Nanobody design against a chagasin-domain protein

The target is a proteinase inhibitor I42 chagasin domain-containing protein from Pseudomonadota.

Target sequence: MANERATMNFQPAIGEQIVVELPATPGAGVVWSVPPAPAGCTITQIDSKPDNTGIGGTTLQRFTVSCGKPGQIQLRFELKRPWEDTVRAVQPVTIDVK

Starting nanobody, numbered sequentially along the chain: QVQLVESGGGLAKPGGSLRLSCVATGTLSGDHTMGWYRQAPGKDRELVAEITRSGSTIYADSVKGRFTISRDDAKNAVYLQMSDLKSEDTAVYYCNILIRLSGIPGRGGAFYWGQGTRVTVSS

The two are predicted to dock like this:
Amino acid sequence: MANERATMNFQPAIGEQIVVELPATPGAGVVWSVPPAPAGCTITQIDSKPDNTGIGGTTLQRFTVSCGKPGQIQLRFELKRPWEDTVRAVQPVTIDVK
Amino acid sequence: QVQLVESGGGLAKPGGSLRLSCVATGTLSGDHTMGWYRQAPGKDRELVAEITRSGSTIYADSVKGRFTISRDDAKNAVYLQMSDLKSEDTAVYYCNILIRLSGIPGRGGAFYWGQGTRVTVSS
Repeated sequence: MANERATMNFQPAIGEQIVVELPATPGAGVVWSVPPAPAGCTITQIDSKPDNTGIGGTTLQRFTVSCGKPGQIQLRFELKRPWEDTVRAVQPVTIDVK
Repeated sequence: QVQLVESGGGLAKPGGSLRLSCVATGTLSGDHTMGWYRQAPGKDRELVAEITRSGSTIYADSVKGRFTISRDDAKNAVYLQMSDLKSEDTAVYYCNILIRLSGIPGRGGAFYWGQGTRVTVSS
């Protein structure tokens, strides 16, 4: 079964950008996938950076989210090798846009 | 909300220098990381350098040894000293701040961008 991480909770204002940073090992092919953006939201993967606070070989994948209307949105990021069906971890994210 | 204002861009010759400045205004609470990104025409925005509150830095490989990031917490400012400029450094440079939000497991925060300052290095 995939390892489910504790939910990240954000309460941005309309149009405010949040960032989700997730550790991955792309050298081993293990990367986070972006969930489909719900209507009214934009999800963009931006440049990754080294994980200076993690174990060596770890890269922080970074995703920005902004939404144009109020409401609660639930996202699930999945960690896997893209050519495999097995999901290794899940990061739930709840965004309560005010 | 945080506003970021960049300055110091302009035209430089190859081998020249420029110093970019960025001042943050608004509510800055808690731990935050400041940085510089750039976007050349037809390319994605890329990380150039960042500096944490504790002073730890990350540089893109393409600028190591040529660019230096620094911060002044009393002024809520971040600087990018650019030396030995090359034509490939031509881009719009954006100031960025990541404000860590308390109570969020892992790494998440609020992300703010400046309007950008143009740097052109003409051969």

Every structure and every effect on binding described here comes from computation rather than measurement.

Round 1. When R107→H and F111→L are introduced into the binder's CDR3, the predicted complex is about as tight as before. Both positions keep their backbone hydrogen bonds, 107 to the target's E21 and 111 to its Q17. Histidine still rests against E21 but gives up arginine's salt bridge to D51 and its contacts with T53 and L60. Leucine holds on to the target's V19 but no longer packs against Q17, I46 or T64. Since so much side-chain contact can go, we might infer that the backbone pairing matters more here. We keep the starting design as the parent sequence.

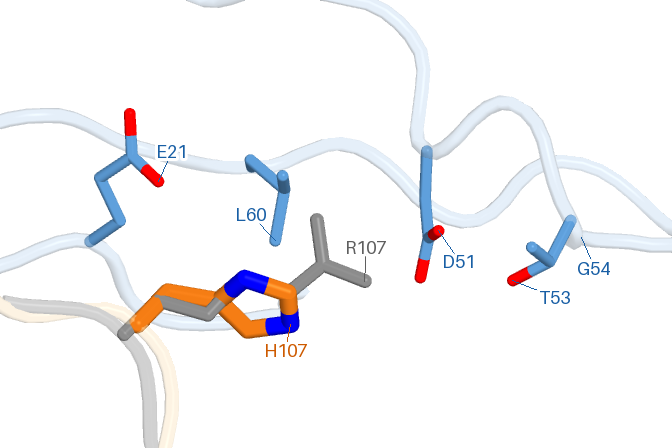
R107→H, with the old side chain in gray, the new one in orange, and the target's E21, D51, T53, G54 and L60 in blue. The close-ups each come from a single predicted structure, whose polar contacts are dashed; some don't hold up in repeat predictions, and the text doesn't count them.

Round 2. In the presence of R107→N and Y112→D, both in CDR3, predicted binding appears greatly diminished. The model cannot place this variant reliably, so we have only the old contacts to reason from. The binder's Y112 makes a hydrogen bond to the target's E16, and an aspartate would bring like charges together. Histidine was tolerated at 107, which casts suspicion on the aspartate, though asparagine may contribute. Neither change is kept.

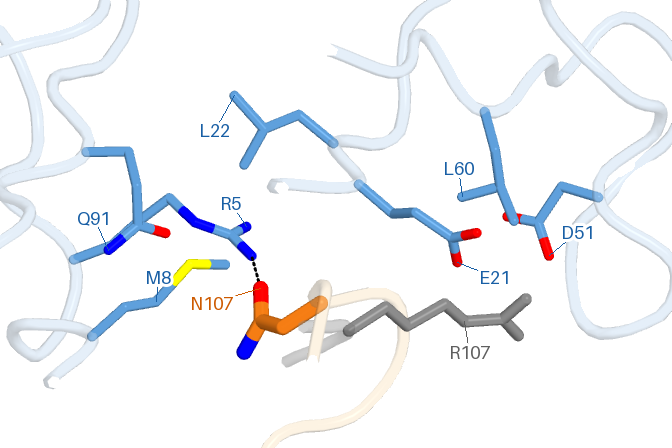
R107→N, shown with the target's M8, E21, D51 and L60 among its neighbors.

Round 3. Bearing the E50→R substitution in CDR2, the binder is predicted to bind much less strongly. In the parent sequence, E50 packs against the target's K49 and forms a salt bridge with it. The variant has no trustworthy pose, but a plausible reading is that we have removed a favorable negative charge and put a positive one beside a lysine. Glutamate stays.

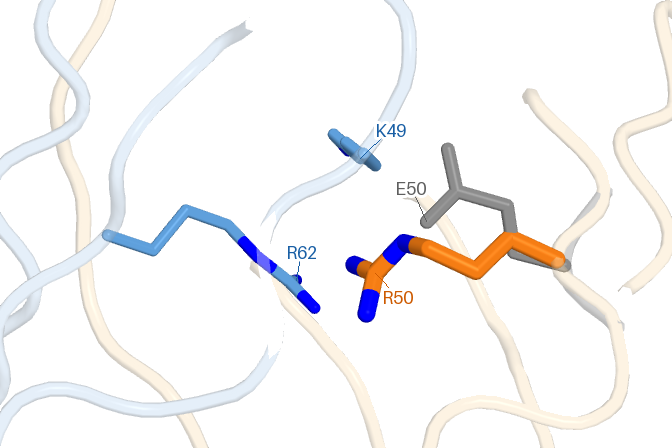
E50→R, overlaid on the parent's pose beside the target's K49 and R62.

Round 4. When E50→W is introduced, the modelled complex is far weaker. Tryptophan could in principle lie along the hydrocarbon stem of the target's K49, but it cannot form a salt bridge, and no convincing arrangement emerges. Repulsion therefore cannot be the whole story at this position. Losing the acid, adding bulk, or both may be enough, and we discard the change.

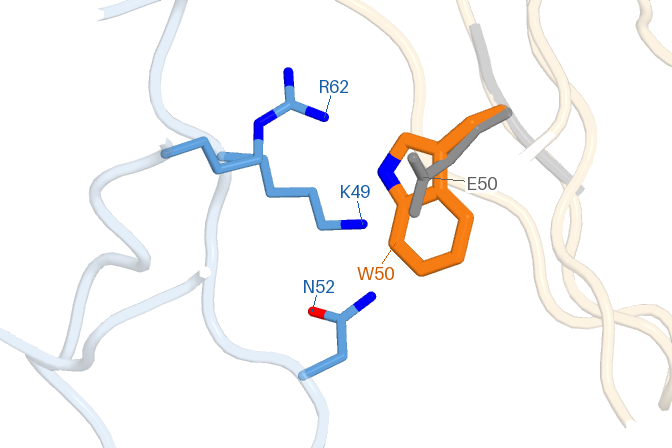
E50→W, superimposed on the parent's pose with the target's K49, N52 and R62.

Round 5. With G109→S and Y112→I in CDR3, expected binding falls sharply. The binder's G109 pairs backbone to backbone with V19, on a strand of the target, and even a small side chain might disturb that close approach. Isoleucine at 112, meanwhile, has no hydroxyl to offer the target's E16. The variant's placement is uncertain, either change could be responsible, and both are dropped.

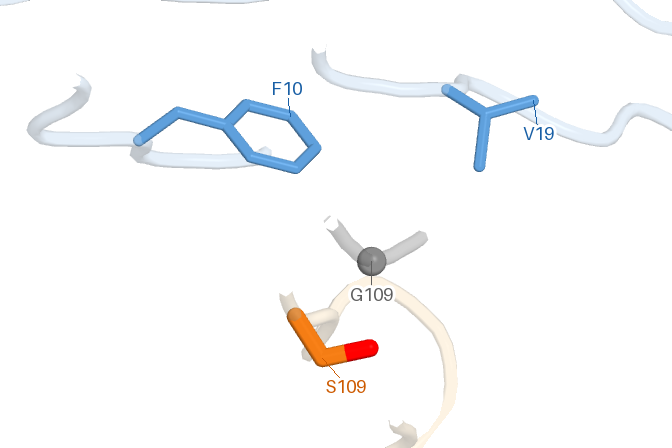
G109→S, laid onto the parent's pose near the target's F10 and V19.

Round 6. Bearing G109→K and F111→M, the binder is expected to hold the target far less strongly. These CDR3 positions make the backbone hydrogen bonds to the target's V19 and Q17. Methionine is hydrophobic, like the leucine tolerated at 111, whereas lysine puts a long, charged side chain where there was none. That makes lysine the likelier culprit, although we have no dependable structure to check. The parent sequence stands.

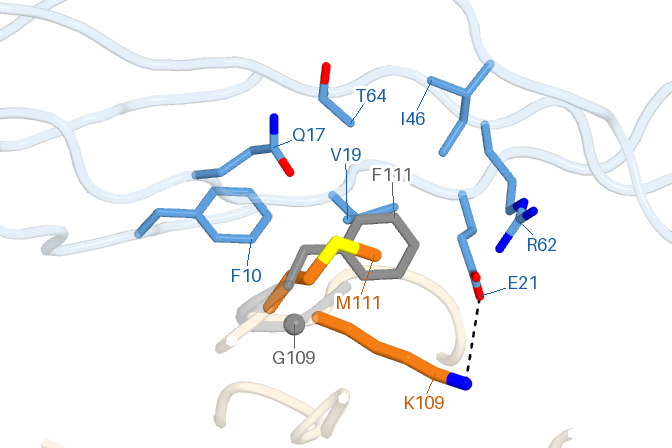
F111→M and G109→K, with target residues including F10, Q17, V19, I46 and T64.

Round 7. When I104→F and G109→N are introduced into CDR3, the computed complex is much weaker. The binder's I104 packs against the target's M8 and F10. Phenylalanine preserves that hydrophobic character but changes the shape, and the model finds no clear fit for the pair. Serine, lysine and asparagine at 109 have now all accompanied large losses, which suggests a need for glycine, though each came with another change. We keep neither substitution.

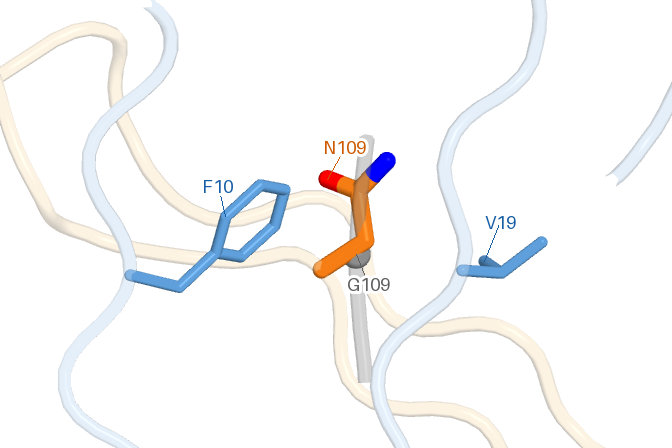
G109→N, placed on the parent's pose next to the target's F10 and V19.

Round 8. In the presence of I58→D in CDR2 and I104→P in CDR3, modelled binding appears diminished. The binder's I58 lies against the target's K49 and P50. Aspartate might attract the lysine, but it offers little nonpolar surface, while proline at 104 restricts the backbone and removes its amide hydrogen. With the pose unresolved, we cannot apportion the loss, and both isoleucines stay.

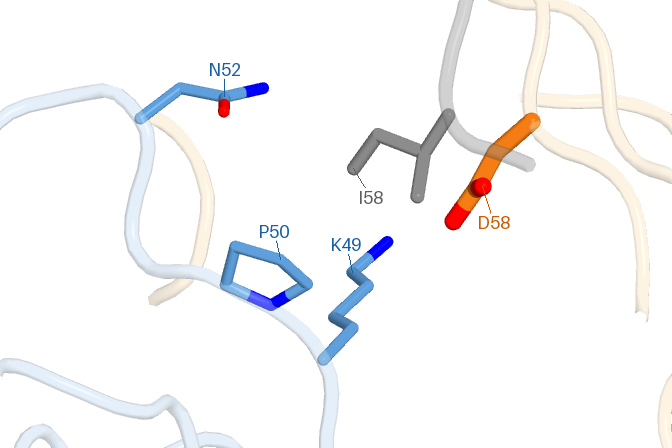
I58→D, beside the target's K49, P50 and N52.

Round 9. Bearing I58→N and I104→T, the binder is predicted to bind less strongly. Each change swaps an isoleucine for something more polar, at 58 facing the target's K49 and P50, and at 104 facing its M8 and F10. Threonine retains isoleucine's branching but less of its hydrocarbon. No reliable pose is found, so lost hydrophobic packing at one or both sites is only an inference. The parent sequence is unchanged.

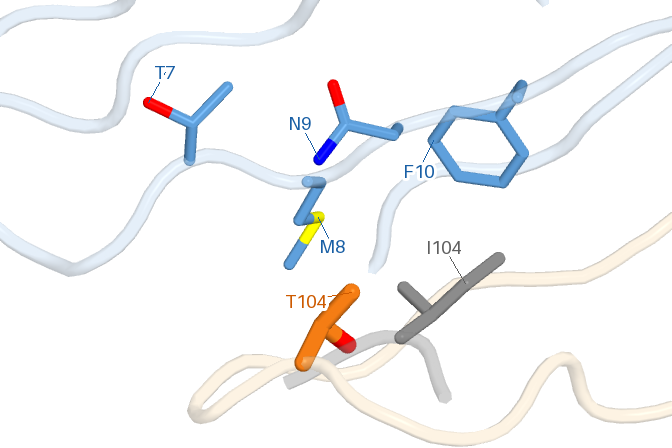
I104→T, overlaid on the parent's pose with the target's T7, M8, N9 and F10.

Round 10. When E50→Y is introduced into CDR2, the predicted complex is far weaker, and its geometry is uncertain. Tyrosine can make hydrogen bonds, but it lacks the charge with which glutamate engages the target's K49. Arginine, tryptophan and tyrosine have each been tested alone here, and all are larger than glutamate and lack its negative charge. Charge, size or both seem to matter, and we retain E50.

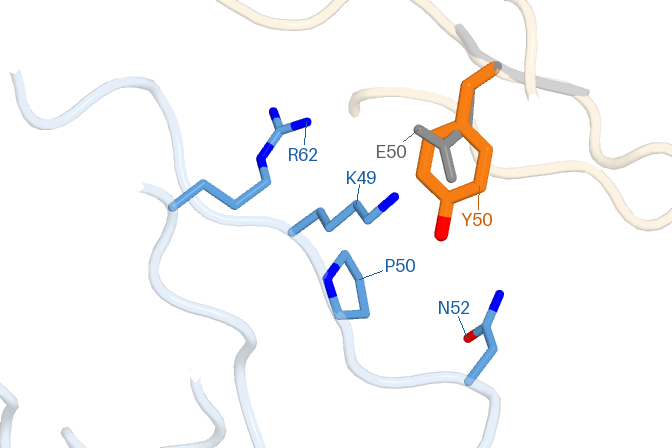
E50→Y, superimposed on the parent's pose among the target's K49, P50, N52 and R62.

Round 11. With G106→M and R107→L in CDR3, computed binding is reduced. The binder's G106 only grazes the target's M8, so methionine might seem to have something to gain, yet the model settles on no firm arrangement. Leucine cannot make arginine's polar contacts with the target's D51 and T53, but the histidine variant lost those too without evident cost. Perhaps the loop needs glycine's flexibility, or a polar residue at 107. We set both changes aside.

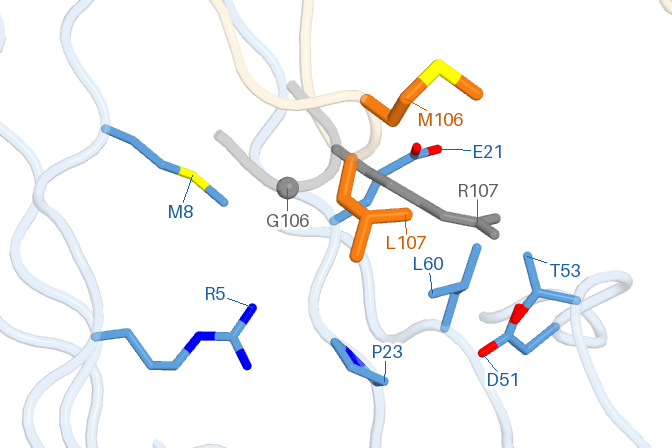
R107→L and G106→M, with target residues including M8, E21, D51, T53 and L60.

Round 12. Bearing the P105→G substitution in CDR3, the binder is predicted to bind much more strongly. Proline packs against the target's A6, T7 and M8, while glycine merely brushes them, and the binder's R107 also loses its hydrogen bond to T53. But next door, the binder's I104 gains a backbone hydrogen bond with the target's N9. Removing the proline ring probably frees the loop to lie better along this stretch of the target. This is a lone change, so it earns the credit, and the variant becomes the parent sequence.

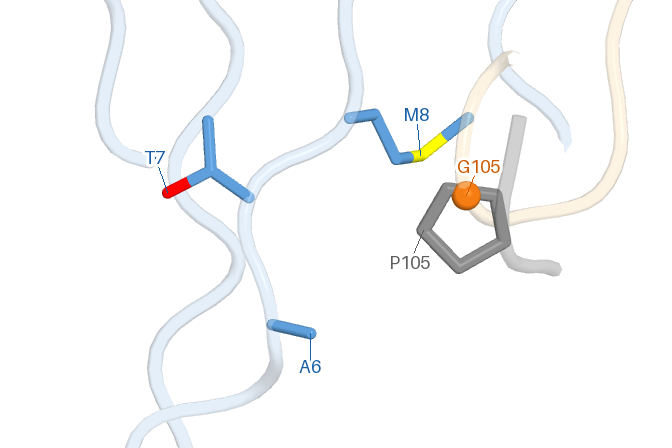
P105→G, alongside the target's A6, T7 and M8.

Round 13. When L98→K and G105→M are introduced into CDR3, the modelled complex is much weaker than the new parent's. The binder's L98 packs on the target's V19, so lysine brings a charge to a hydrophobic contact. Methionine takes away the backbone freedom that glycine has just supplied. Either could explain the loss, and the pose is too doubtful to tell us which. Both are rejected.

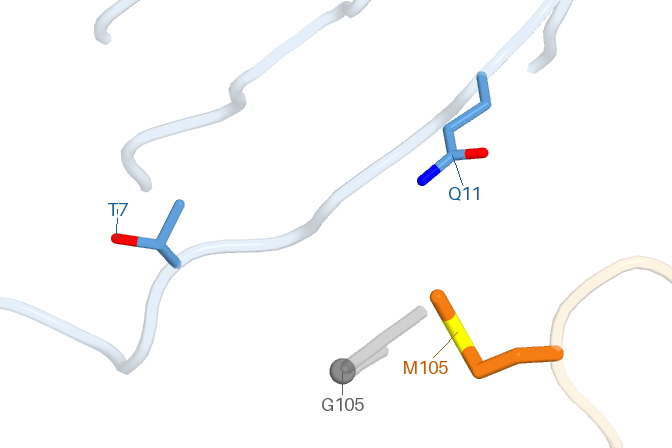
G105→M, laid onto the parent's pose with the target's T7 and Q11.

Round 14. In the presence of R100→Y and A110→F, both in CDR3, predicted binding appears enhanced. The binder's R100 forms a salt bridge with the target's E21 but sits close to the like charge of K49. Neutral tyrosine hydrogen-bonds to both and packs on E21. At 110, alanine scarcely reaches the target's Q17 and I18, whereas phenylalanine settles against P12, E16 and I18. Charge relief and added packing are both plausible contributors, and we cannot separate them.

Other contacts shift as well. The binder's E50 gains a salt bridge to the target's R62, and its R107 switches salt-bridge partners from D51 to E21. The bond between the binder's I104 and the target's N9 disappears, so a favorable design evidently does not require it. Both changes pass into the parent sequence.

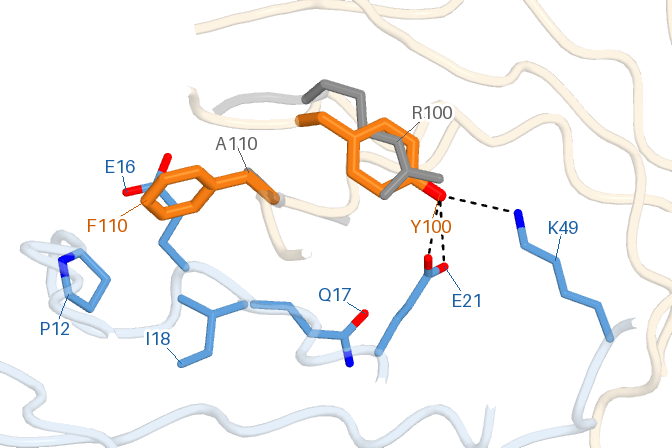
A110→F and R100→Y, with the target's P12, E16, Q17, I18, E21 and K49.

Round 15. Bearing I58→Y in CDR2 and F111→L in CDR3, the binder is expected to bind more strongly. In the current parent, I58 packs only on the target's K49, and tyrosine's broad ring covers P50 as well. In the binder's framework, Y37 gains packing and a hydrogen bond to the backbone of the target's D47, and L47 gains contact with S48. Leucine at 111 again keeps the Q17 backbone bond and the V19 contact while giving up the rest.

The target's K49 loses its salt bridge to the binder's E50 and its hydrogen bond to Y100, so those particular links appear dispensable. Because F111→L was part of a neutral pair in round 1, tyrosine seems the likelier source of the gain, though it is not tested alone. We carry both forward.

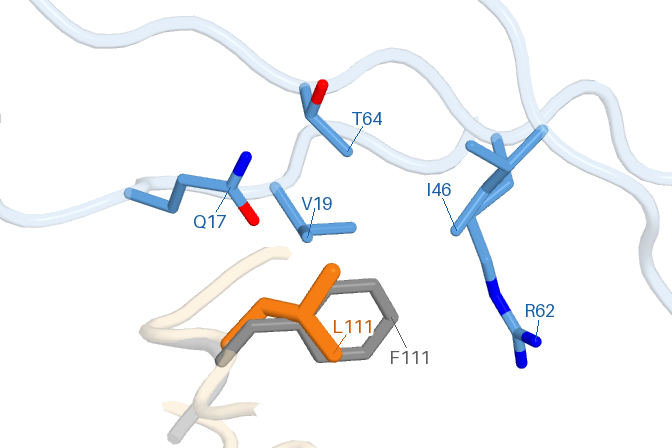
F111→L, surrounded by the target's Q17, V19, I46, R62 and T64.

Round 16. When T52→M in CDR2 and G108→I in CDR3 are introduced, the predicted complex is weaker. Methionine, like threonine, hardly contacts the target's K49. Isoleucine turns glycine's glancing contacts into real packing on the target's M8, F10 and V20, and the binder's E50 regains its salt bridge to K49. However, the binder's I104 loses F10, and its R107 loses the salt bridge to E21. The new side chain at 108 may be displacing its neighbors, although the contacts alone do not settle the cause. We keep the parent sequence.

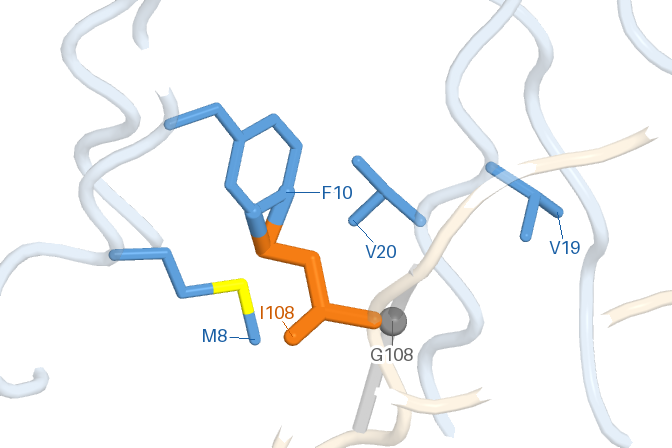
G108→I, with the target's M8, F10, V19 and V20.

The best design overall is the one from round 15, carrying I58→Y, R100→Y, P105→G, A110→F and F111→L. It is predicted to bind far more strongly than the starting nanobody, and its interface is modelled with confidence.

Final sequence: QVQLVESGGGLAKPGGSLRLSCVATGTLSGDHTMGWYRQAPGKDRELVAEITRSGSTYYADSVKGRFTISRDDAKNAVYLQMSDLKSEDTAVYYCNILIYLSGIGGRGGFLYWGQGTRVTVSS

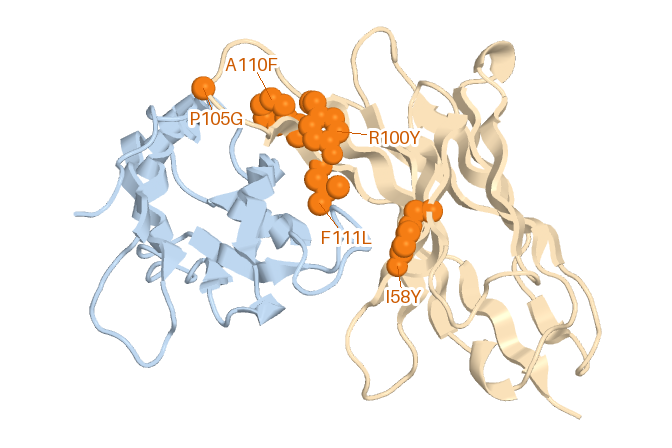
The whole final complex, with the target in pale blue, the binder in pale orange and the side chains that differ from the start as orange spheres.

So what does this target want? The predictions favor a CDR3 that runs along the target's strand, with binder positions 107, 109 and 111 pairing through their backbones with E21, V19 and Q17. Around that pairing they favor hydrophobic side chains: the binder's L98 and L111 on the target's V19, L101 and I104 on the patch around F10, and F110 against P12, E16 and I18. The binder's Y100, Y112 and W113 add hydrogen bonds to the target's E21, E16 and Q17, respectively. Glycine is clearly favored over proline at binder position 105, and appears the safer choice at 106, 108 and 109.

On the other side of the interface, the predictions favor glutamate at binder position 50, near the target's basic K49 and R62, and a broad ring at 58 over K49 and P50. Framework residues Y37 and L47 hold the target's D47 region. The clearest thing to avoid is a bulky, non-acidic replacement for the binder's E50. More tentatively, because the evidence comes from paired changes, the predictions disfavor small polar residues at binder positions 58 and 104, a positive charge at 98 or 100, the loss of tyrosine at 112, and side chains added to the CDR3 glycines.